Side-chain changes in an antibody Fv designed against an XRE-family transcriptional regulator

The target is a transcriptional regulator from Cytophagales with an XRE-family helix-turn-helix domain, and the sequence used may be only one domain of the protein.

Target sequence: MYIGSKLRKLRDQRRISTREIADKAGIAQSTYLDWEQDKTSPRLKNFAKLAEAFQLSPKELMDYLLDGKGEETLRS

The binder is an antibody Fv with this starting sequence: VH: QVQLQQSGAELVKPGASVKISCKASGVTLTKHYMNWVKQRPGKGLEWIGQIYPEDGKTNYNGKFKGKATLTADKSSSTAYMQLSSLSSEDSAVYFCARIFDRRGVYFMDYWGQGTSVTVSS VL: DIQMTQTTSSLSASLGDRVTISCRASQDTGDRLNWYQQKPDGTVKLLIYYVLITESGVPSRFSGSGSGTDYSLTISNLEQEDIATYFCQQYKNPPYTFGGGTKLEIK

Co-folded model of the target and the binder:
């Protein structure tokens, strides 16, 4: 999963640090930074924790990360 | 509305070939893989392979290499699968399905209605 | 190749029941697992992708869970329209294999 730039943009829009979002999600800051840099990707349980930290459902976070995937089928 | 419309049922003899079409409407195919899936009666689904209509790149399940040939005509938004050297084991319903593939997330979001192929002995 | 196993080939339940359909992989799928529904008329649609994300228009009574090699689809408050065959699929490595399917019937 290649989501690092989308995660950074979401965090910047919320005006919070990498340390703050990692603390809210209950994950190590270094692990979160690796996700933003596309070095690794969150597995499912950490994805759910990350969604909660952004005050989103897992579906809402995924829809954001995939650029509202249903919209792409209508644009073309 | 998005539709994948497949060609009609085929009744064919052993050793013959058949070509199934899958025409998209309401969406483009050029930026999406098209998958093909086999379903024999009372059996599960088998992944045959995929084609990227924009450049014609294919990936096949090794089990179907030499059996199935995938092509596409991007100008008509139509994908094709040819099955060769037909035998009774090829009697099945065949589906086309569009692939959503973005950021490493991959699924079949639209499916054709299926095409029944019957190989009579 | 990754083999997908749905050990329950068919099951019967009553309207309003909660049912769980199991899917096991021969090796870790890396959470790359989808669920599809095939209605009795043969039509197929996506229900769930990435283990637990519901597709648009899928009722909230459908949910997915699991990780690694063991996955489940849960249908709460079973309705008549849920009569179908349910397939899991891994997409970690080609060939992108499916489970054998679980046929759900309403008593």
């Amino acid at each position: 999963m290649y989501i690092g730039s989308k995660l950074r943009k979401l965090r910047d829009q919320r005006r919070i640090s990498t340390r703050e979002i990692a603390d809210k999600a209950g994950i190590a800051q270094s692990t979160y930074l690796d996700w933003e840099q596309d070095k690794t990707s969150p597995r499912l349980k950490n994805f759910a924790k990350l969604a909660e930290a952004f005050q989103l459902s897992p579906k809402e976070l995924m829809d954001y990360l995939l650029d509202g995937k249903g919209e792409e089928t209508l644009r073309s | 509305q998005v539709q994948l419309q497949q060609s009609g049922a085929e009744l064919v003899k052993p050793g013959a070939s058949v070509k199934i079409s899958c025409k998209a409407s309401g969406v483009t195919l050029t930026k999406h893989y098209m998958n093909w899936v086999k379903q024999r009666p009372g059996k599960g689904l088998e992944w045959i392979g995929q084609i990227y209509p924009e450049d014609g790149k294919t990936n096949y399940n090794g089990k179907f290499k030499g059996k199935a040939t995938l092509t596409a005509d991007k100008s008509s938004s139509t994908a094709y699968m040819q099955l060769s050297s037909l035998s009774s084991e090829d009697s099945a319903v065949y589906f086309c399905a569009r692939i959503f593939d973005r950021r490493g997330v991959y699924f079949m979001d639209y499916w054709g209605q299926g095409t029944s192929v019957t190989v009579s002995s | 190749d990754i083999q997908m196993t749905q050990t329950t080939s068919s099951l019967s339940a009553s309207l309003g029941d909660r049912v769980t359909i199991s899917c096991r992989a021969s090796q870790d799928t890396g959470d790359r697992l989808n669920w599809y529904q095939q209605k009795p008329d043969g039509t197929v649609k996506l229900l769930i992708y990435y283990v637990l994300i519901t597709e648009s228009g899928v009722p909230s009574r459908f949910s997915g869970s699991g990780s690694g090699t063991d996955y489940s689809l849960t249908i709460s408050n079973l309705e008549q329209e849920d009569i179908a065959t349910y397939f899991c699929q891994q997409y970690k490595n080609p060939p992108y294999t499916f489970g054998g399917g679980t046929k759900l019937e309403i008593k």

The site comprises the target's N-terminus (M1 to K6), the stretch from S41 to F47, and a largely helical segment from P58 to K69. Binder residues are prefixed H: (heavy chain) or L: (light chain), target residues have no prefix, and numbering is sequential along each chain. All structures and changes in binding come from computation, not measurement. Each trial modifies the current lead, initially the starting design, and is compared with it.

With L:Y50K in trial 1, the modelled complex seems far more loosely bound. The CDR-L2 tyrosine lies against M1, L44, F47 and M62 and hydrogen bonds to the P42 backbone, whereas the lysine variant cannot be placed reliably. A flexible, charged side chain is probably a poor substitute for a ring in this hydrophobic patch.

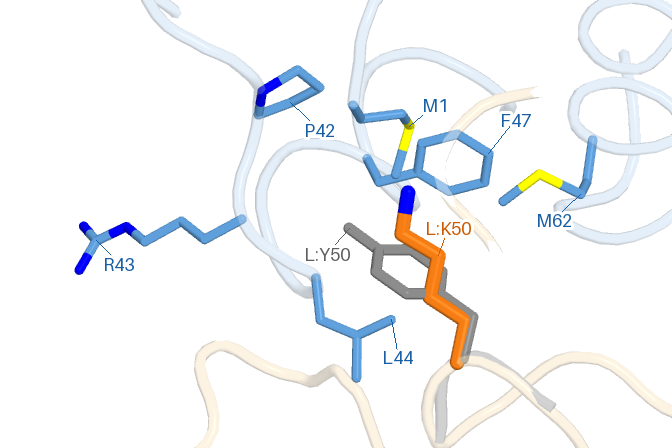
L:Y50K laid onto the earlier design's pose near M1, L44, F47 and M62, with the old side chain gray, the new one orange and target residues blue. The close-ups each come from a single predicted structure, whose polar contacts are dashed; the text follows the consensus of the predictions, so the two can differ.

In trial 2, the H:R103D variant is predicted to bind much less tightly than the current lead. This CDR-H3 arginine rests against Y2 and K6 and hydrogen bonds to the backbones of Y2 and L65. Aspartate touches only M1, and H:R102 and H:V105 lose their packing on L66, although H:R102 gains a hydrogen bond to the D67 backbone. A short acid presumably cannot replace arginine's reach and hydrogen-bond donors.

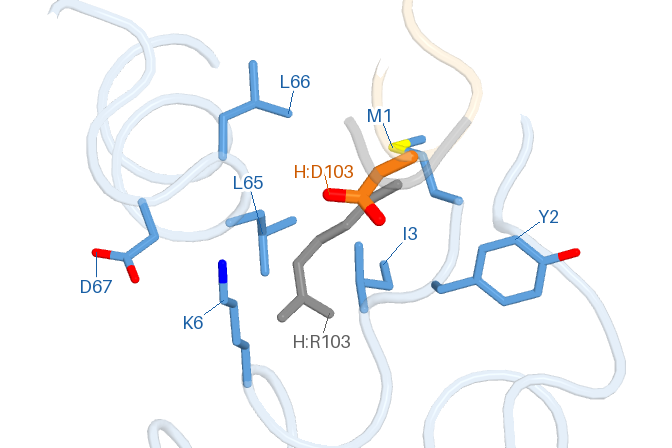
H:R103D with target residues Y2, K6, L65 and L66.

Trial 3 tests H:I99G, and the prediction is enhanced binding. Neither residue at this CDR-H3 position makes steady contact with the target, so contacts do not explain the gain; glycine may let the loop settle more favorably. The change is carried forward.

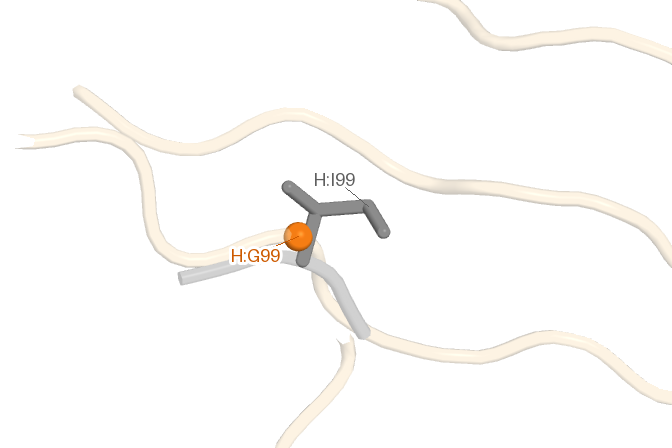
H:I99G, with no target residue close enough to be drawn.

For L:R32Y in trial 4, the models indicate a gain in affinity. The CDR-L1 arginine has no stable partner on the target, while tyrosine hydrogen bonds to the M1 backbone. This new bond plausibly outweighs a contact lost between H:T28 and L74, and the change joins the current lead.

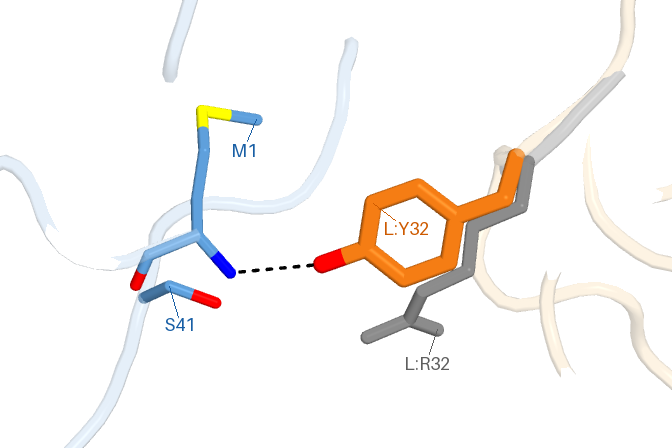
L:R32Y beside M1 and S41.

Modelled in complex with the target, the L:Y50F variant of trial 5 seems no different as a binder. Phenylalanine covers M1, L44, F47 and M62 as tyrosine does, and L:D31 gains packing against R43. The tyrosine's earlier bond to P42 is already absent in the current lead, so the ring appears to matter more than the hydroxyl. Tyrosine stays.

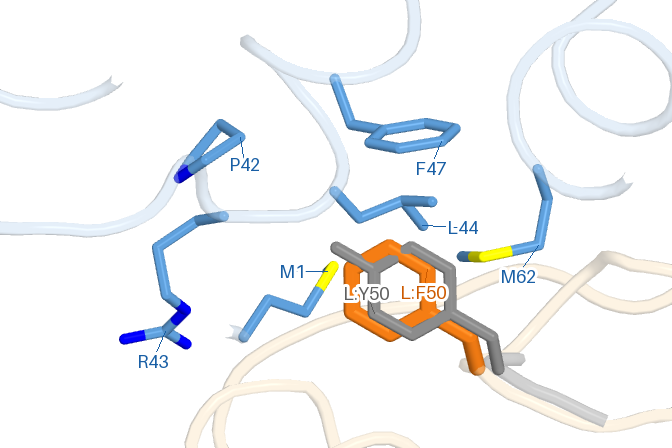
L:Y50F among M1, L44, F47 and M62.

With L:D31G in trial 6, the predicted complex seems more loosely bound. The CDR-L1 aspartate forms a salt bridge with R43, hydrogen bonds to the L44 backbone and packs against L44. Glycine keeps none of this, and a new contact between L:Y49 and L66 apparently does not compensate.

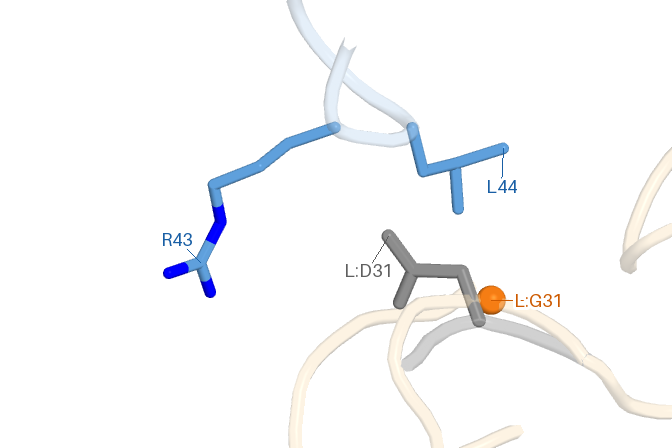
L:D31G beside R43 and L44.

In trial 7, the H:F107M + L:Y49G variant is expected to bind far less tightly. In the current lead, H:F107 of CDR-H3 and the framework residue L:Y49 both lie against K69, and the tyrosine also meets M62. The variant yields no dependable pose. Removing both rings may leave the long aliphatic part of K69 unsupported, but the loss cannot be assigned to either change alone.

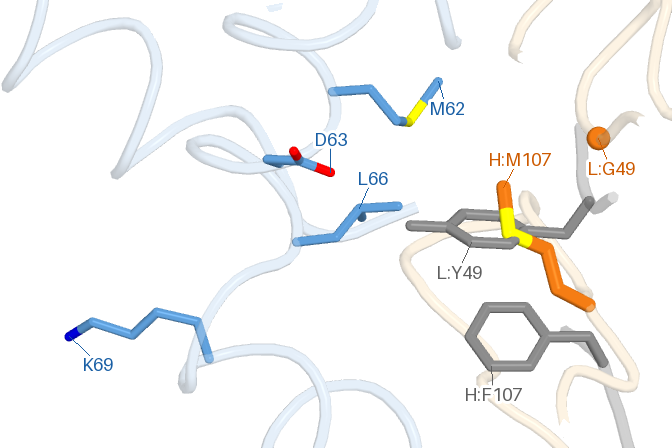
H:F107M + L:Y49G with M62, L66 and K69.

Trial 8 tests L:G30L + L:D31E, and the prediction is stronger binding. In CDR-L1, leucine packs against R43, which glycine only grazes, while glutamate preserves the aspartate's salt bridge to R43 and its hydrogen bond and packing with L44. Nonpolar cover for the arginine's stem and a longer acid could each help, and their effects are not separated. Both are carried forward.

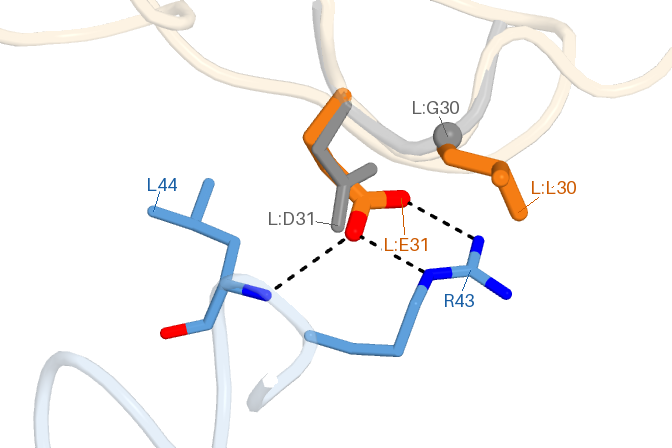
L:G30L + L:D31E beside R43 and L44.

For L:Y50F, revisited on the updated lead in trial 9, the models indicate little effect on affinity. Either ring contacts M1, L44, F47 and M62, again suggesting that the hydroxyl is dispensable. The change is not adopted.

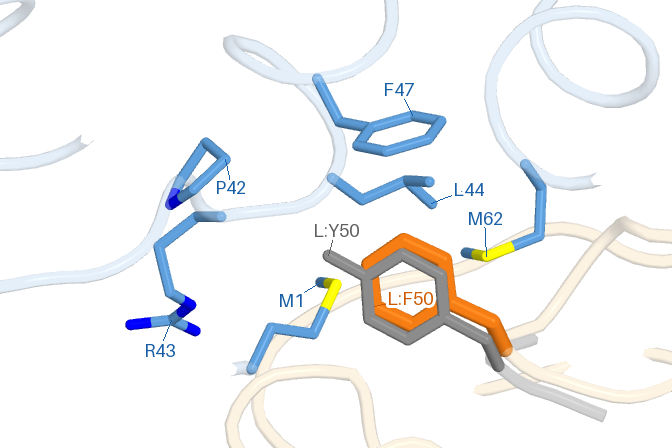
L:Y50F with M1, L44, F47 and M62.

Modelled with the target, the H:R103K variant of trial 10 appears to be a weaker binder. Lysine keeps the main-chain hydrogen bond with Y2 and packs against Y2 and L65. It loses the arginine's contact with K6 and its further hydrogen bonds to S5 and the Y2 and L65 backbones, while H:D109 gains a salt bridge with K69. Positive charge alone thus seems insufficient; the branched guanidinium group can probably serve more acceptors at once than lysine's amine.

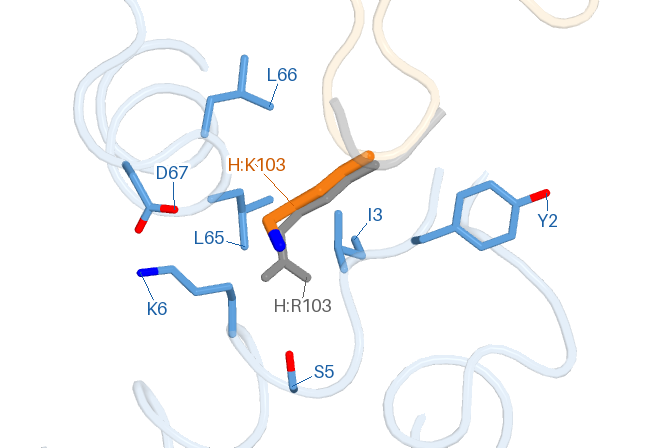
H:R103K with Y2, S5, K6 and L65.

With L:L52I in trial 11, the computed complex seems about as tightly bound. Both isomers at this CDR-L2 position pack against L44, and isoleucine also reaches P58. The position seems to accept either hydrophobic shape, and leucine is retained.

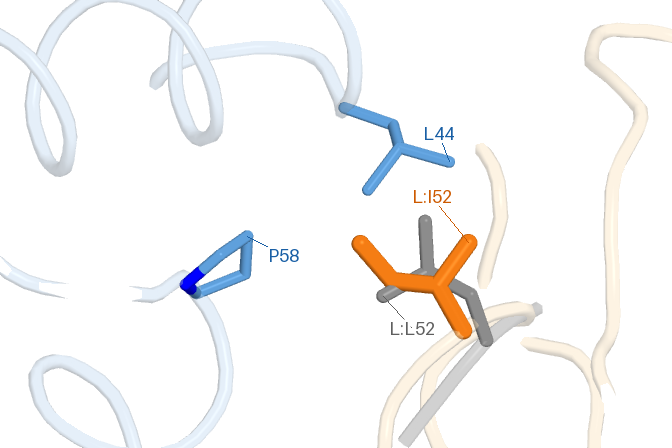
L:L52I near L44 and P58.

In trial 12, the L:E55A variant is predicted to bind about as tightly as the current lead. The CDR-L2 glutamate forms a salt bridge with K69, which alanine scarcely reaches, and H:R102 gains a salt bridge with D67. The original ion pair may be worth little, or the new one may offset its loss. Glutamate stays.

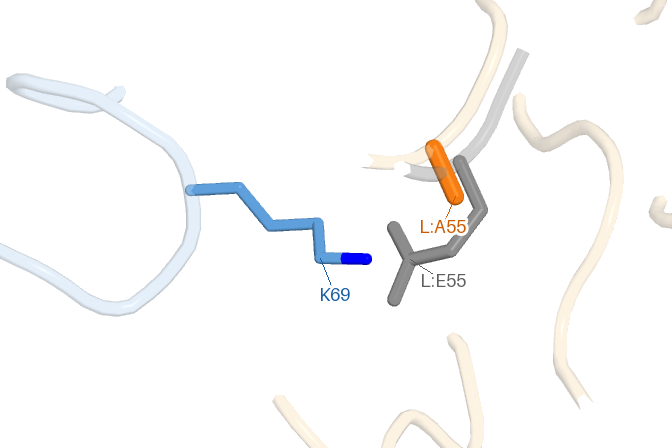
L:E55A beside K69.

Trial 13 tests L:Y49H, and the prediction is essentially unchanged binding. Tyrosine contacts M62, L66 and K69, but histidine contacts only M62. The variant also loses the packing of H:R102 on L66 and of L:I53 on M62, and the hydrogen bond from H:R103 to L65. The contacts do not explain why this costs so little, though a smaller ring may suffice here. The current lead is unchanged.

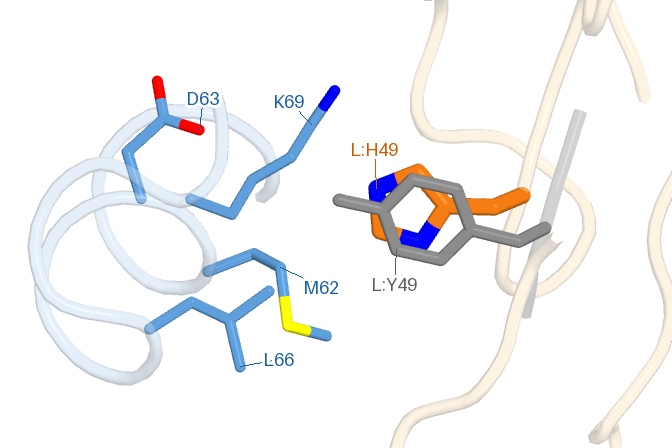
L:Y49H with M62, L66 and K69.

For H:Y52D + L:Y50F in trial 14, the models indicate no appreciable shift in affinity. Neither tyrosine nor aspartate at the CDR-H2 position engages the target steadily, and L:F50 reproduces the packing on M1, L44, F47 and M62. As L:Y50F is neutral alone, H:Y52D is probably neutral too. Neither is kept.

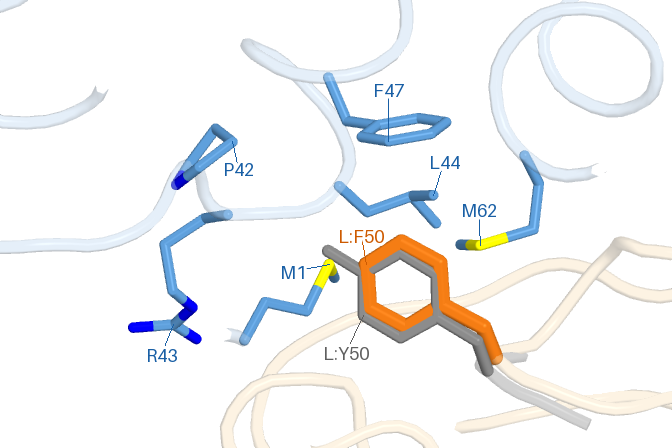
L:Y50F, the light-chain change of this pair, among M1, L44, F47 and M62.

Modelled in the complex, the L:Y32S variant of trial 15 seems a weaker binder. The tyrosine's hydrogen bond to the M1 backbone disappears, and serine finds no lasting contact. Serine also has a hydroxyl but is presumably too short to deliver it to the target.

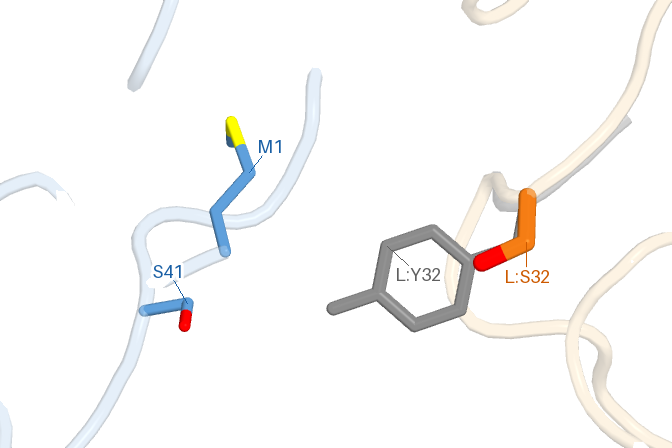
L:Y32S near M1 and S41.

With L:Y32H + L:Y50F in trial 16, the predicted complex seems more loosely bound. Histidine loses the bond to M1, while phenylalanine keeps the usual hydrophobic contacts and L:E31 gains packing against R43. Since L:Y50F alone is neutral on this lead, L:Y32H is the likely cause. Together with the arginine and serine results, this suggests that the position needs a hydrogen-bonding group held at tyrosine's length by a rigid ring.

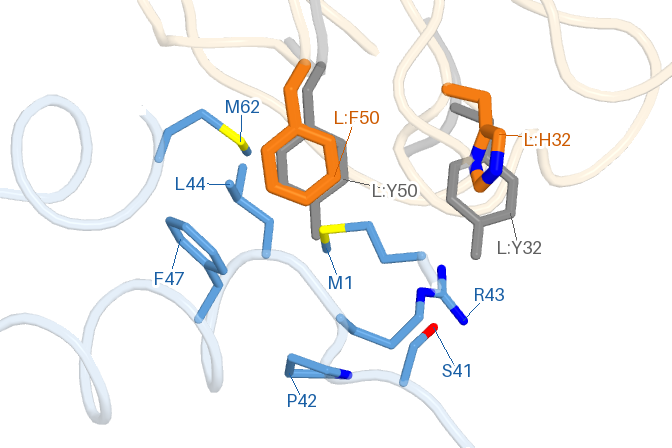
L:Y32H + L:Y50F with M1, S41, L44, F47 and M62.

In trial 17, the H:F100S variant is expected to bind less tightly than the current lead. The CDR-H3 phenylalanine lies against L66 and K69, whereas serine makes no steady contact and the pose shifts. H:R102 loses its hydrogen bond to the L66 backbone. H:R103 loses its bonds to S5 and L65, touches I3 and comes near the like charge of K6. The ring therefore seems to position the loop as well as cover hydrophobic surface.

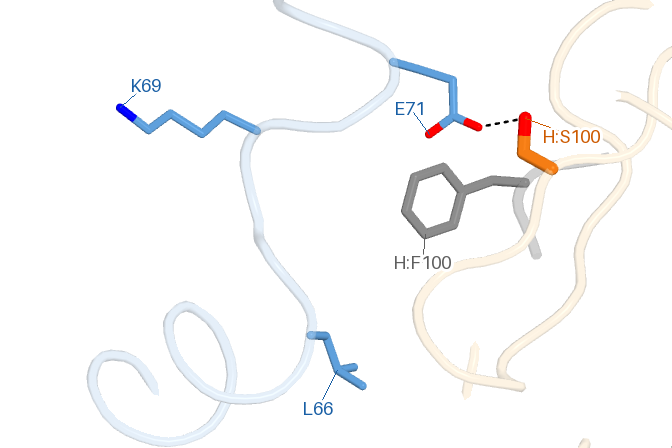
H:F100S with L66, K69 and E71.

The best design overall is the lead established in trial 8, carrying H:I99G + L:G30L + L:D31E + L:R32Y. It is predicted to bind far more tightly than the starting design, and its interface is modelled with confidence.

Final sequence: VH: QVQLQQSGAELVKPGASVKISCKASGVTLTKHYMNWVKQRPGKGLEWIGQIYPEDGKTNYNGKFKGKATLTADKSSSTAYMQLSSLSSEDSAVYFCARGFDRRGVYFMDYWGQGTSVTVSS VL: DIQMTQTTSSLSASLGDRVTISCRASQDTLEYLNWYQQKPDGTVKLLIYYVLITESGVPSRFSGSGSGTDYSLTISNLEQEDIATYFCQQYKNPPYTFGGGTKLEIK

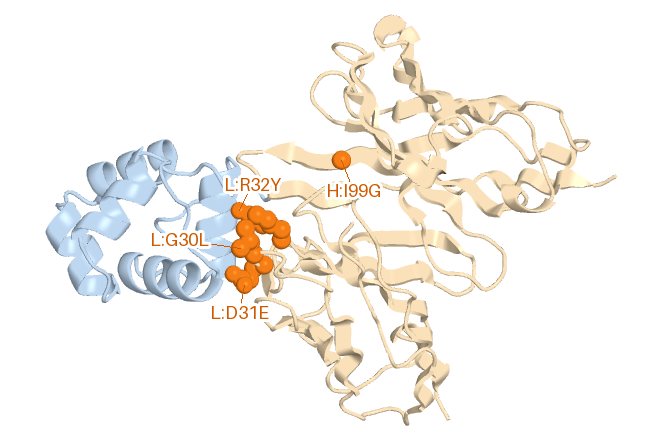
The whole final complex, with the target pale blue, the binder pale orange and side chains that differ from the start shown as orange spheres.

Against this target, the predictions favor aromatic rings on the hydrophobic surfaces: tyrosine or phenylalanine at L:50 against M1, L44, F47 and M62, and phenylalanine at H:100 against L66 and K69. They favor specific hydrogen bonds to the target's backbone, from arginine at H:103 to Y2 and L65 and from tyrosine at L:32 to M1. Near R43 and L44 they favor an acid at L:31, with the best result from glutamate paired with leucine at L:30. Glycine is preferred to isoleucine at H:99, despite making no steady contact.

The models tolerate isoleucine at L:52, alanine at L:55, histidine at L:49 and probably aspartate at H:52. They argue against lysine in the hydrophobic patch at L:50, aspartate or even lysine at H:103, side chains too short to reach the target at L:31, L:32 and H:100, and removing the rings of L:Y49 and H:F107 together.